A binder for this site has to cover greasy patches on several helices while also accommodating the polar and charged groups among them. Burying nonpolar surface is generally favorable, but stripping water from a polar group is costly unless it finds a new partner. The target is an HTH arsR-type domain-containing protein from Maritalea, and the sequence shown may be one domain of it.

Target sequence: MLSREQIEDAASLAHAFSSTTRMQILLELLQGERCVEELSKLTEYNAANCSQHLQLLRRLKIVRAFRRGHSNFYCLEHTEHVRSVLCALSQQSEV

The starting design is an 82-residue minibinder with four helices: MSKLLEKIKRLYQTDKNIHAAAIMVVVGLALSLAERKGATEEELKETAKEILEELRRKIEKDGLDPEEEMRALDRAVEKIFS

This is the structural model for those sequences.
């Protein structure tokens, strides 16, 4: 049986992927650290929308924020978990 | 990495249910972990239900209405174990 913490972590990861916008953000963060302005440009969603989703992802502990220069940057907390989901998803689509 | 990203970008542009599929992938990965830890089939079914119930709570906490999406996910879990 999974622990309570493992259940919570799985649910958080599932929630992170429950939005097309968040999937796009996660895809870009797999490629490297990004600030909100970069994510807005790369995903074509406005900065406020991206920021709302990043705050959700941070609350879920899927991303973390840090300062670099004058801006807050975001990166994945557990990169291999995100990569594993996306890899498995890409394999499913071929059947 | 570039191949994976291109494929996922194409999928999300052409499959409006891609996020539901991603959720079920997450559930499947968690069930694989539980199975490696010796969970029985009944325990795996219960684990899947627990994850989806916690997901429902998180969606509702964020002010969203999960109802139809969660029903589809619940049905998917029932089919896997039927």
């Amino acid at each position: 049986m999974l622990s309570r913490e493992q259940i919570e972590d799985a649910a958080s990861l599932a929630h992170a992927f429950s939005s097309t916008t968040r999937m796009q953000i996660l895809l870009e963060l797999l490629q490297g650290e990004r600030c909100v302005e970069e994510l807005s440009k790369l995903t074509e969603y406005n900065a406020a929308n991206c920021s709302q989703h990043l705050q959700l992802l941070r609350r879920l502990k899927i991303v973390r924020a840090f300062r670099r220069g004058h801006s807050n940057f975001y990166c994945l907390e557990h990169t291999e978990h995100v990569r594993s989901v996306l890899c498995a998803l890409s394999q499913q689509s071929e059947v | 990495m570039s191949k994976l990203l291109e494929k996922i970008k194409r999928l999300y542009q052409t499959d409006k249910n891609i996020h539901a599929a991603a959720i079920m992938v997450v559930v499947g990965l968690a069930l694989s972990l539980a199975e490696r830890k010796g969970a029985t089939e009944e325990e795996l079914k219960e684990t899947a239900k627990e994850i989806l119930e916690e997901l429902r709570r998180k969606i509702e906490k964020d002010g969203l209405d999960p109802e139809e999406e969660m029903r589809a996910l619940d049905r998917a879990v029932e089919k896997i174990f039927s």

All structures, outcomes and effects on binding described here are computed predictions, not laboratory measurements. Every mutation is in the binder, and each variant is built on and compared with the current lead, initially the starting design.

## Variant 1: position 21

Q: What does A21→F, in helix 2, do to the design?

A: It is inferior by the score and is dropped. Alanine only grazes target L89 and Q92, whereas phenylalanine packs against both. However, binder L4 and L5 lose their contacts with target L86, C87 and L27, so the ring may be accommodated at the expense of helix 1.

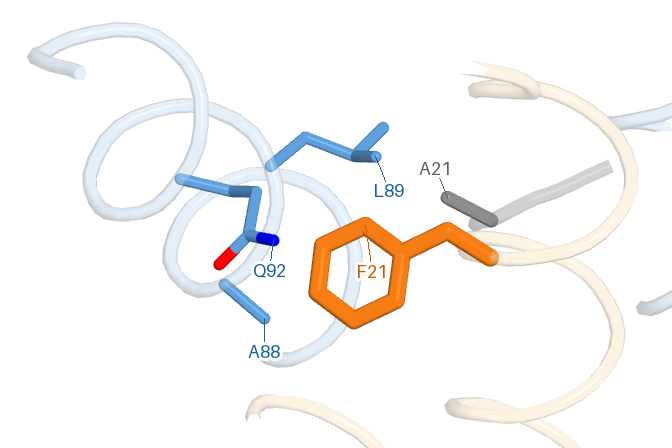
A21→F near target A88, L89 and Q92, with the old side chain gray, the new one orange and target residues blue. Only one of the repeated predictions is pictured each time, with dashes for its possible hydrogen bonds; the text goes by what most predictions agree on, which may be fewer bonds.

## Variant 2: position 11

Q: How does L11→I, in helix 1, compare?

A: The two designs are about level, so leucine stays. Isoleucine, which branches closer to the backbone, keeps the contact with target S93 and adds S90, while binder L4 loses target L86. The changes may offset each other.

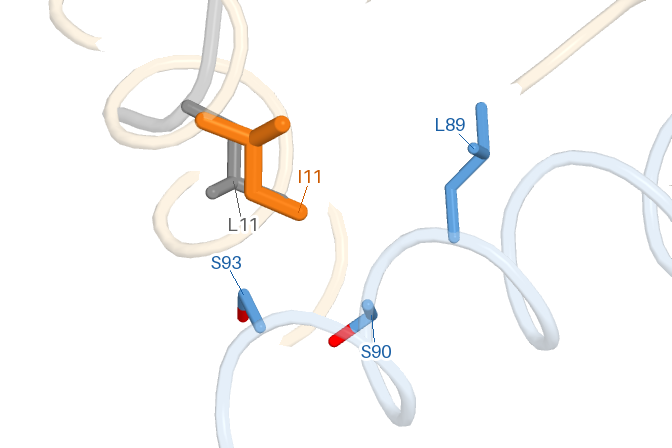
L11→I beside target L89, S90 and S93.

## Variant 3: position 30

Q: What follows from A30→K in helix 2?

A: By the score it is far inferior, and alanine is retained. Alanine lightly touches target L2 and A10. Lysine presses against A10, a nonpolar residue that cannot compensate its charge, and binder L4 and L5 again lose contacts. The spot probably suits something small and uncharged.

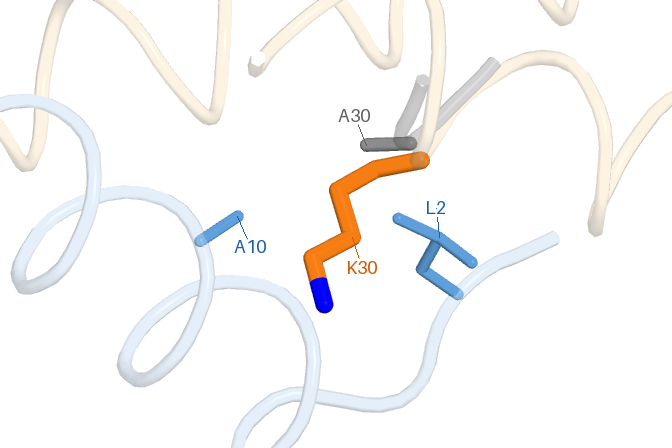
A30→K with target L2 and A10.

## Variant 4: position 25

Q: How does helix 2 take V25→P?

A: This variant is superior by the score and becomes the current lead. Valine packs against target V85, A88 and L89, and proline keeps V85 and A88. Elsewhere, binder L64 gains contacts with target Q52, H53 and L56, though binder K7 loses a salt bridge to target E94. Proline tends to bend a helix, so the benefit may come from a shift in how the binder sits.

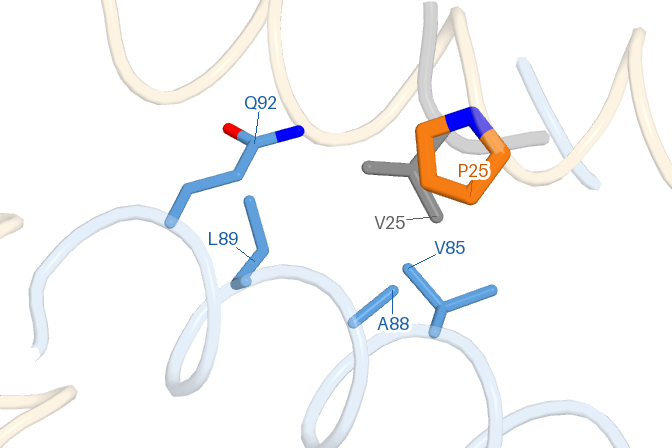
V25→P alongside target V85, A88, L89 and Q92.

## Variant 5: positions 19, 28 and 54

Q: What happens with H19→N and G28→Y in helix 2, plus E54→K in helix 3?

A: The combination is superior by the score, and all three mutations join the current lead. Binder E54 lies close to the like-charged target E8, whereas lysine forms a salt bridge with it and trades packing on target A11 for I7. Asparagine preserves the histidine's contacts with target S18 and S19 and its hydrogen bond to T20. Position 28 has no consistent target contact before or after. Turning repulsion into attraction is a plausible explanation, but no mutation is tested alone.

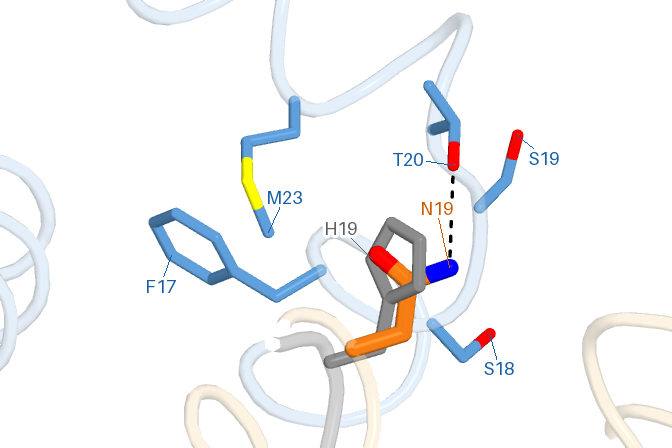
H19→N among target F17, S18, S19, T20 and M23.

## Variant 6: positions 13, 33 and 62

Q: How do Q13→L in helix 1, L33→W in helix 2 and the loop mutation D62→N fare together?

A: They roughly tie with the current lead and are not kept. Position 13 exchanges a backbone hydrogen bond to target S93 for packing against Q91. Tryptophan rests on target L2, as leucine does. Neutral asparagine gives up the aspartate's salt bridge to target R59 and most of its contact with L56, losses that are either minor or balanced by the other changes.

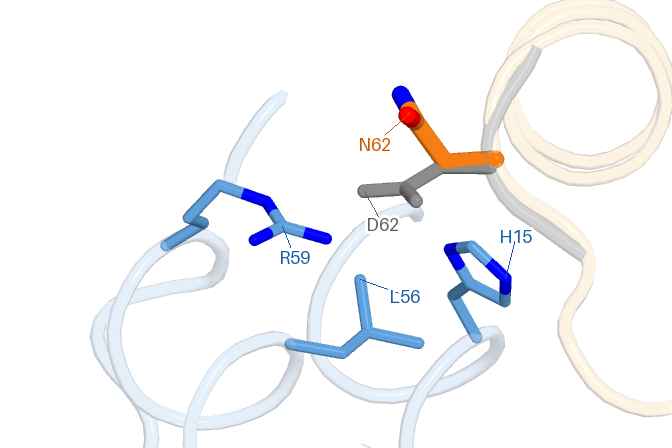
D62→N near target H15, L56 and R59.

## Variant 7: positions 22, 43 and 69

Q: What is the effect of A22→Y, E43→F and E69→N, in helices 2, 3 and 4 respectively?

A: The set is far inferior by the score and is discarded. Binder E69 hydrogen-bonds to target H15 and S18 and pairs with R22, while asparagine holds only S18. Tyrosine extends the alanine's contact with target F17 to M23 and L89, but binder I18 loses M23, which suggests crowding. Position 43 touches target M1 either way. Lost polar bonds and added bulk could both contribute.

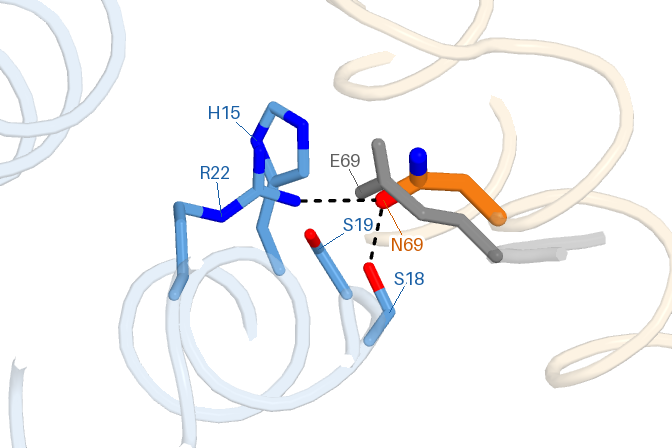
E69→N with target H15, S18, S19 and R22.

## Variant 8: position 12

Q: What comes of removing a hydroxyl group in helix 1 with Y12→F?

A: The score is essentially unchanged, and tyrosine stays. Both rings pack against target A88. A backbone hydrogen bond with target Q92 disappears, apparently at little cost.

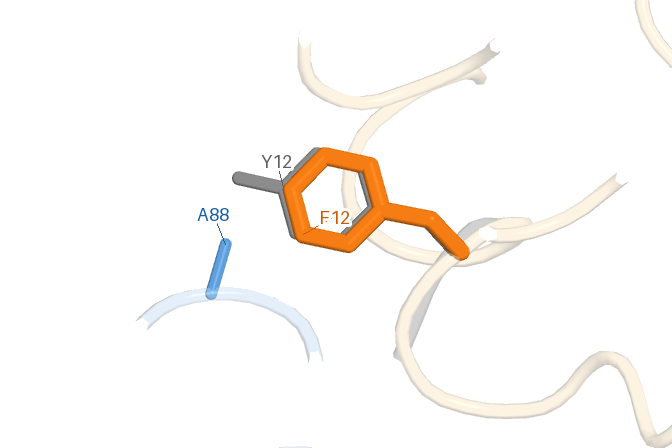
Y12→F next to target A88.

## Variant 9: position 69

Q: How does the charge reversal E69→R, in helix 4, turn out?

A: Arginine is far inferior by the score, so glutamate remains. The new side chain still hydrogen-bonds to target S18, but it loses H15 and puts a positive charge beside target R22, the glutamate's salt-bridge partner. Binder D62 also loses its bridge to target R59. Replacing attraction with repulsion probably accounts for much of the decline.

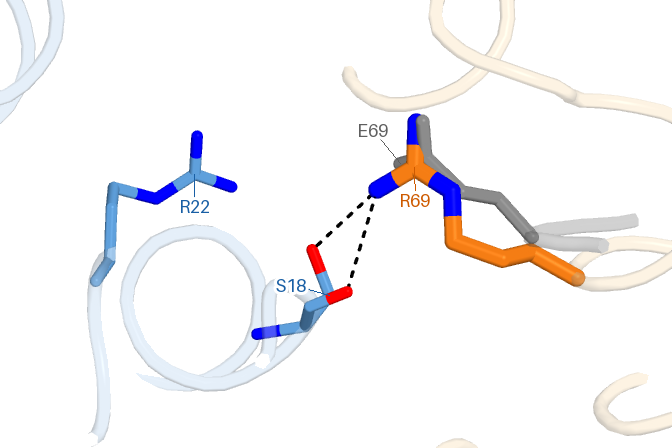
E69→R by target S18 and R22, with the old binder laid onto the new pose.

## Variant 10: position 43

Q: Where does E43→D, in helix 3, leave the design?

A: It stands about even with the current lead, which is unchanged. Aspartate is shorter but keeps the negative charge and the contact with target M1, so exact reach seems unimportant here.

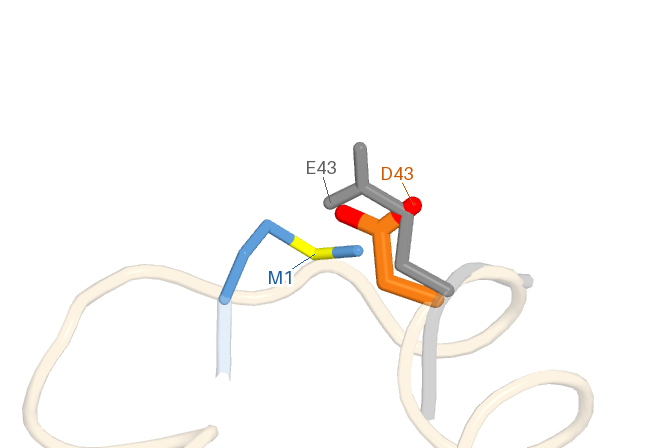
E43→D beside target M1.

## Variant 11: position 45

Q: What does the charge reversal K45→E do in helix 3?

A: It makes no appreciable difference and is not adopted. Neither side chain stays in contact with the target, which probably explains why either charge is tolerated.

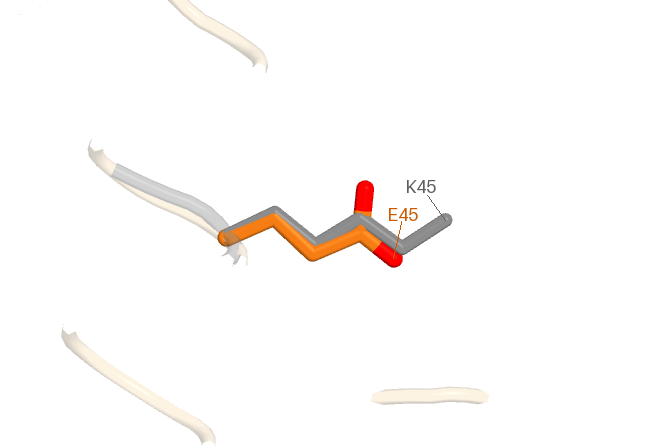
K45→E, with no target residue close enough to be drawn.

## Variant 12: position 51

Q: How does I51→R, also in helix 3, perform?

A: The variant is far inferior by the score and is rejected. Isoleucine packs against target A10, but with arginine the binder cannot be placed reliably, so the new contacts are unknown. A long, charged side chain is presumably a poor match for this nonpolar surface.

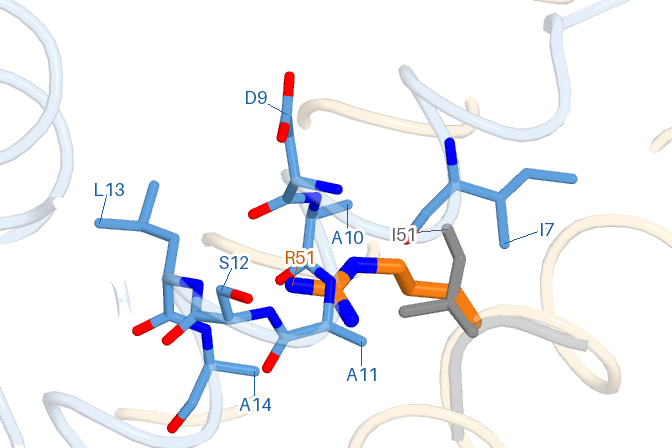
I51→R laid onto the earlier design's pose, near target I7, A10, A11 and A14.

## Variant 13: positions 19, 22 and 72

Q: What results from N19→H and A22→F in helix 2, with A72→H in helix 4?

A: Together they are inferior by the score, and none is kept. At position 19, histidine touches target T20 but lacks the asparagine's hydrogen bond to it and its packing on S18 and S19. Position 72 goes from grazing target S18 to hydrogen-bonding with its backbone. Phenylalanine reaches beyond target F17 to M23 and L89, while binder I18 loses target M23 and binder Y12 and P25 lose target A88. The resemblance to A22→Y suggests crowding, though neither ring is tested alone.

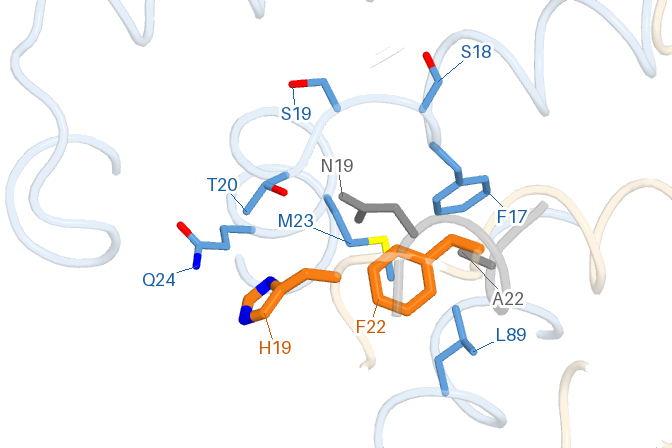
A22→F and N19→H among target F17, S18, S19, T20, M23 and L89.

## Variant 14: position 69

Q: How does a nonpolar replacement, E69→L, compare in helix 4?

A: By the score, leucine is inferior, and glutamate stays. Leucine touches target S18 but cannot reproduce the hydrogen bonds to H15 and S18 or the salt bridge to R22. Binder D65 and E68 also lose their contacts with target S19. The decline is smaller than with arginine, consistent with losing an attraction without adding a repulsion.

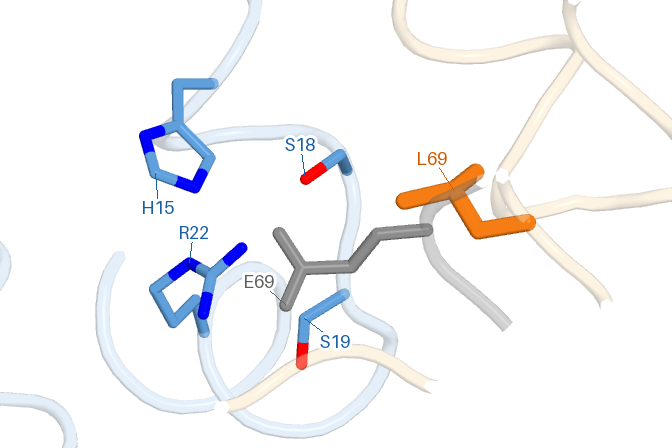
E69→L near target H15, S18, S19 and R22.

## Variant 15: positions 22, 63 and 68

Q: What do A22→V in helix 2, G63→H in a loop and E68→Q in helix 4 add up to?

A: The result is far inferior by the score and is set aside. Valine touches target F17 as alanine does, and glutamine keeps the glutamate's hydrogen bonds to target T20 while its packing moves from S19 to T20. Glycine brushes target H15, whereas histidine finds no lasting partner. These modest changes do not explain so large a drop. Backbone strain is possible, since valine is less suited to helices and glycine permits unusual loop shapes.

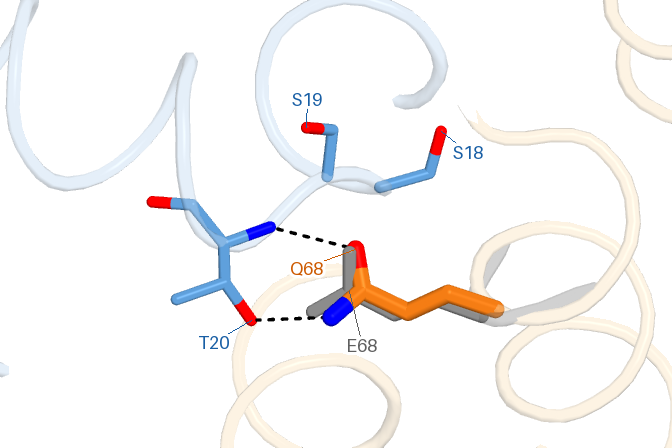
E68→Q alongside target S18, S19 and T20.

## Variant 16: position 25

Q: What happens when P25→V restores the original residue in helix 2?

A: Valine is superior by the score, and this variant becomes the current lead. By now proline packs only against target A88, whereas valine covers V85, A88 and L89. That may outweigh binder N19 losing its hydrogen bond to target T20 and binder V26 losing target V85. The opposite swap wins in variant 4, before the mutations at 19, 28 and 54, so the preference appears to depend on the rest of the binder.

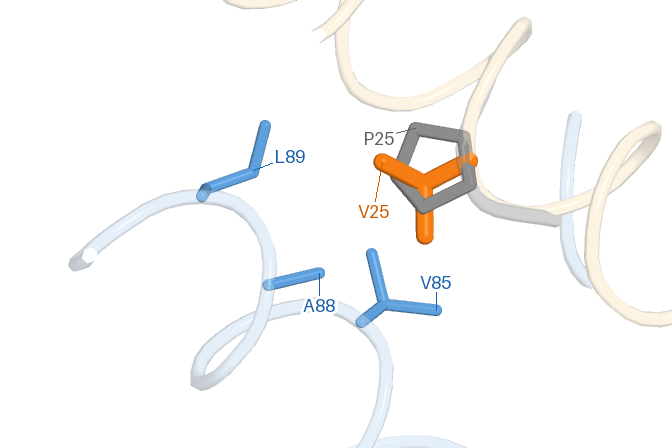
P25→V with target V85, A88 and L89.

## Variant 17: position 50

Q: How does the design respond to E50→R in helix 3?

A: The score barely moves, so glutamate is retained. Both side chains lean on target I7, probably through their hydrocarbon stems, which would make the terminal charge secondary. Binder K37 loses its hydrogen bond to target Q6 without evident cost.

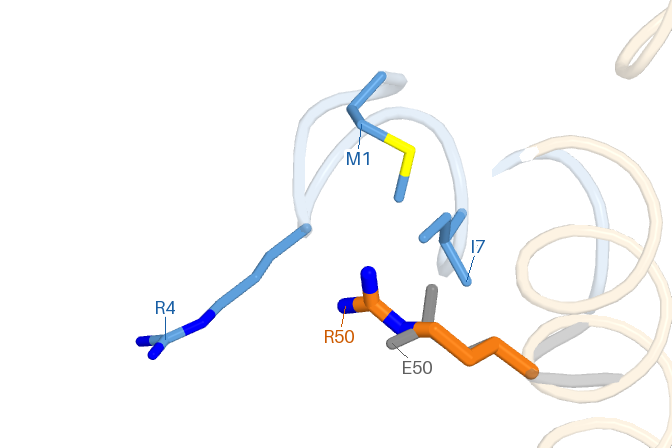
E50→R near target M1, R4 and I7.

## Variant 18: positions 18, 62 and 65

Q: What is the outcome of I18→Y in helix 2 with the loop mutations D62→Q and D65→S?

A: The variant is on a par with the current lead and does not replace it. Position 18 moves from target M23 and L89 to Q92. Position 62 keeps target L56 but loses the R59 salt bridge, and position 65 loses its hydrogen bond to target S19. Binder N19 regains its bond to target T20, which may partly compensate.

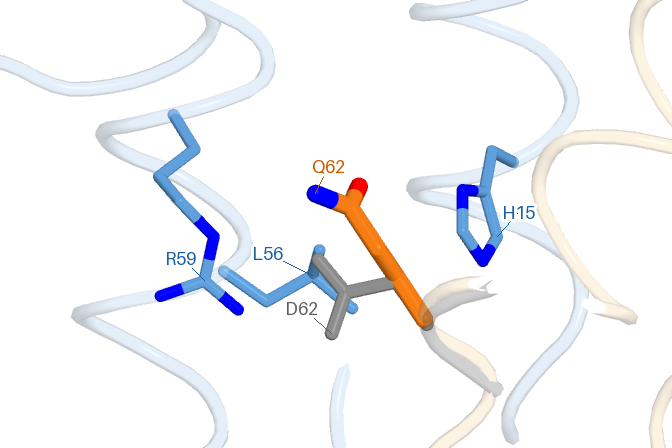
D62→Q beside target H15, L56 and R59.

## Variant 19: position 16

Q: What does K16→Y do in the loop after helix 1?

A: The two designs score about alike, and lysine stays. Neither residue makes a consistent contact with the target, so the ring appears to add nothing to the interface.

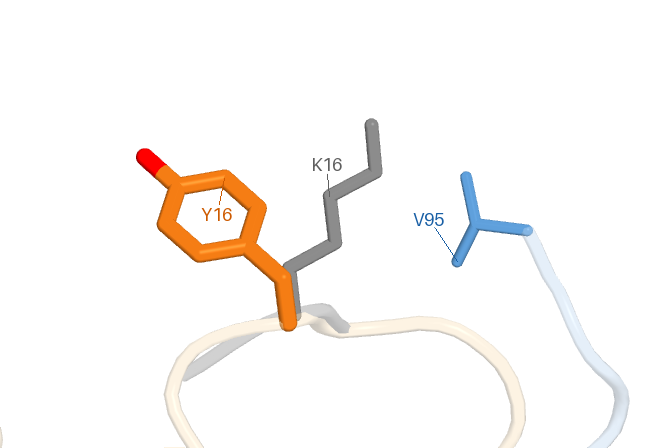
K16→Y with target V95.

## What the target asks of a binder

The best design overall is variant 16, which carries H19→N, G28→Y and E54→K, with valine restored at position 25. It is far superior to the start by the score, and its interface is predicted with confidence.

Final sequence: MSKLLEKIKRLYQTDKNINAAAIMVVVYLALSLAERKGATEEELKETAKEILEKLRRKIEKDGLDPEEEMRALDRAVEKIFS

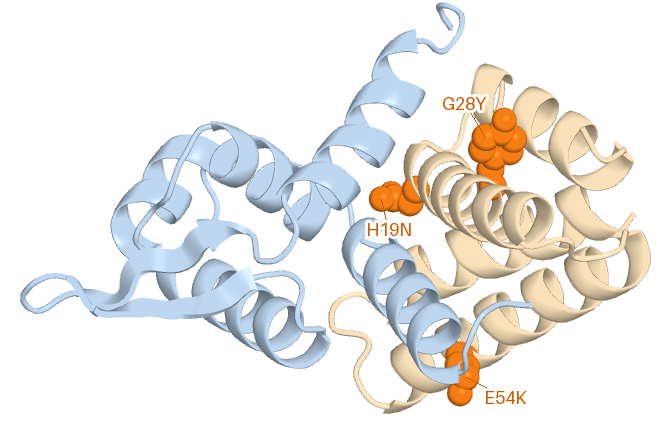
The whole final complex, with the target pale blue, the binder pale orange and the side chains that differ from the start as orange spheres.

The predictions favor a nonpolar center in which binder A22, V26, I51 and L55 cover target I7, A10, L13, A14 and F17, while binder V25 meets target V85, A88 and L89. Long, positively charged side chains are best avoided at binder positions 30 and 51, both facing target A10. Alanine is preferred to phenylalanine at 21. A small residue also looks safest at 22, although the larger ones are tested only alongside other mutations.

Around that center, the predictions favor matched polar groups. The clearest case is glutamate at binder position 69, which engages target H15, S18 and R22 and outperforms both leucine and arginine. Binder K54 and K58 complement target E8, and binder N19 and E68 form hydrogen bonds along target F17 to T20, but their separate contributions are unresolved.

Binder positions 11, 12, 16, 43, 45 and 50 tolerate the single replacements tried, and the salt bridge from binder D62 can be lost in combined variants with little change. Overall, the modelled interface favors snug nonpolar packing without excess bulk, an acid facing target R22 and, more tentatively, positive charge facing target E8.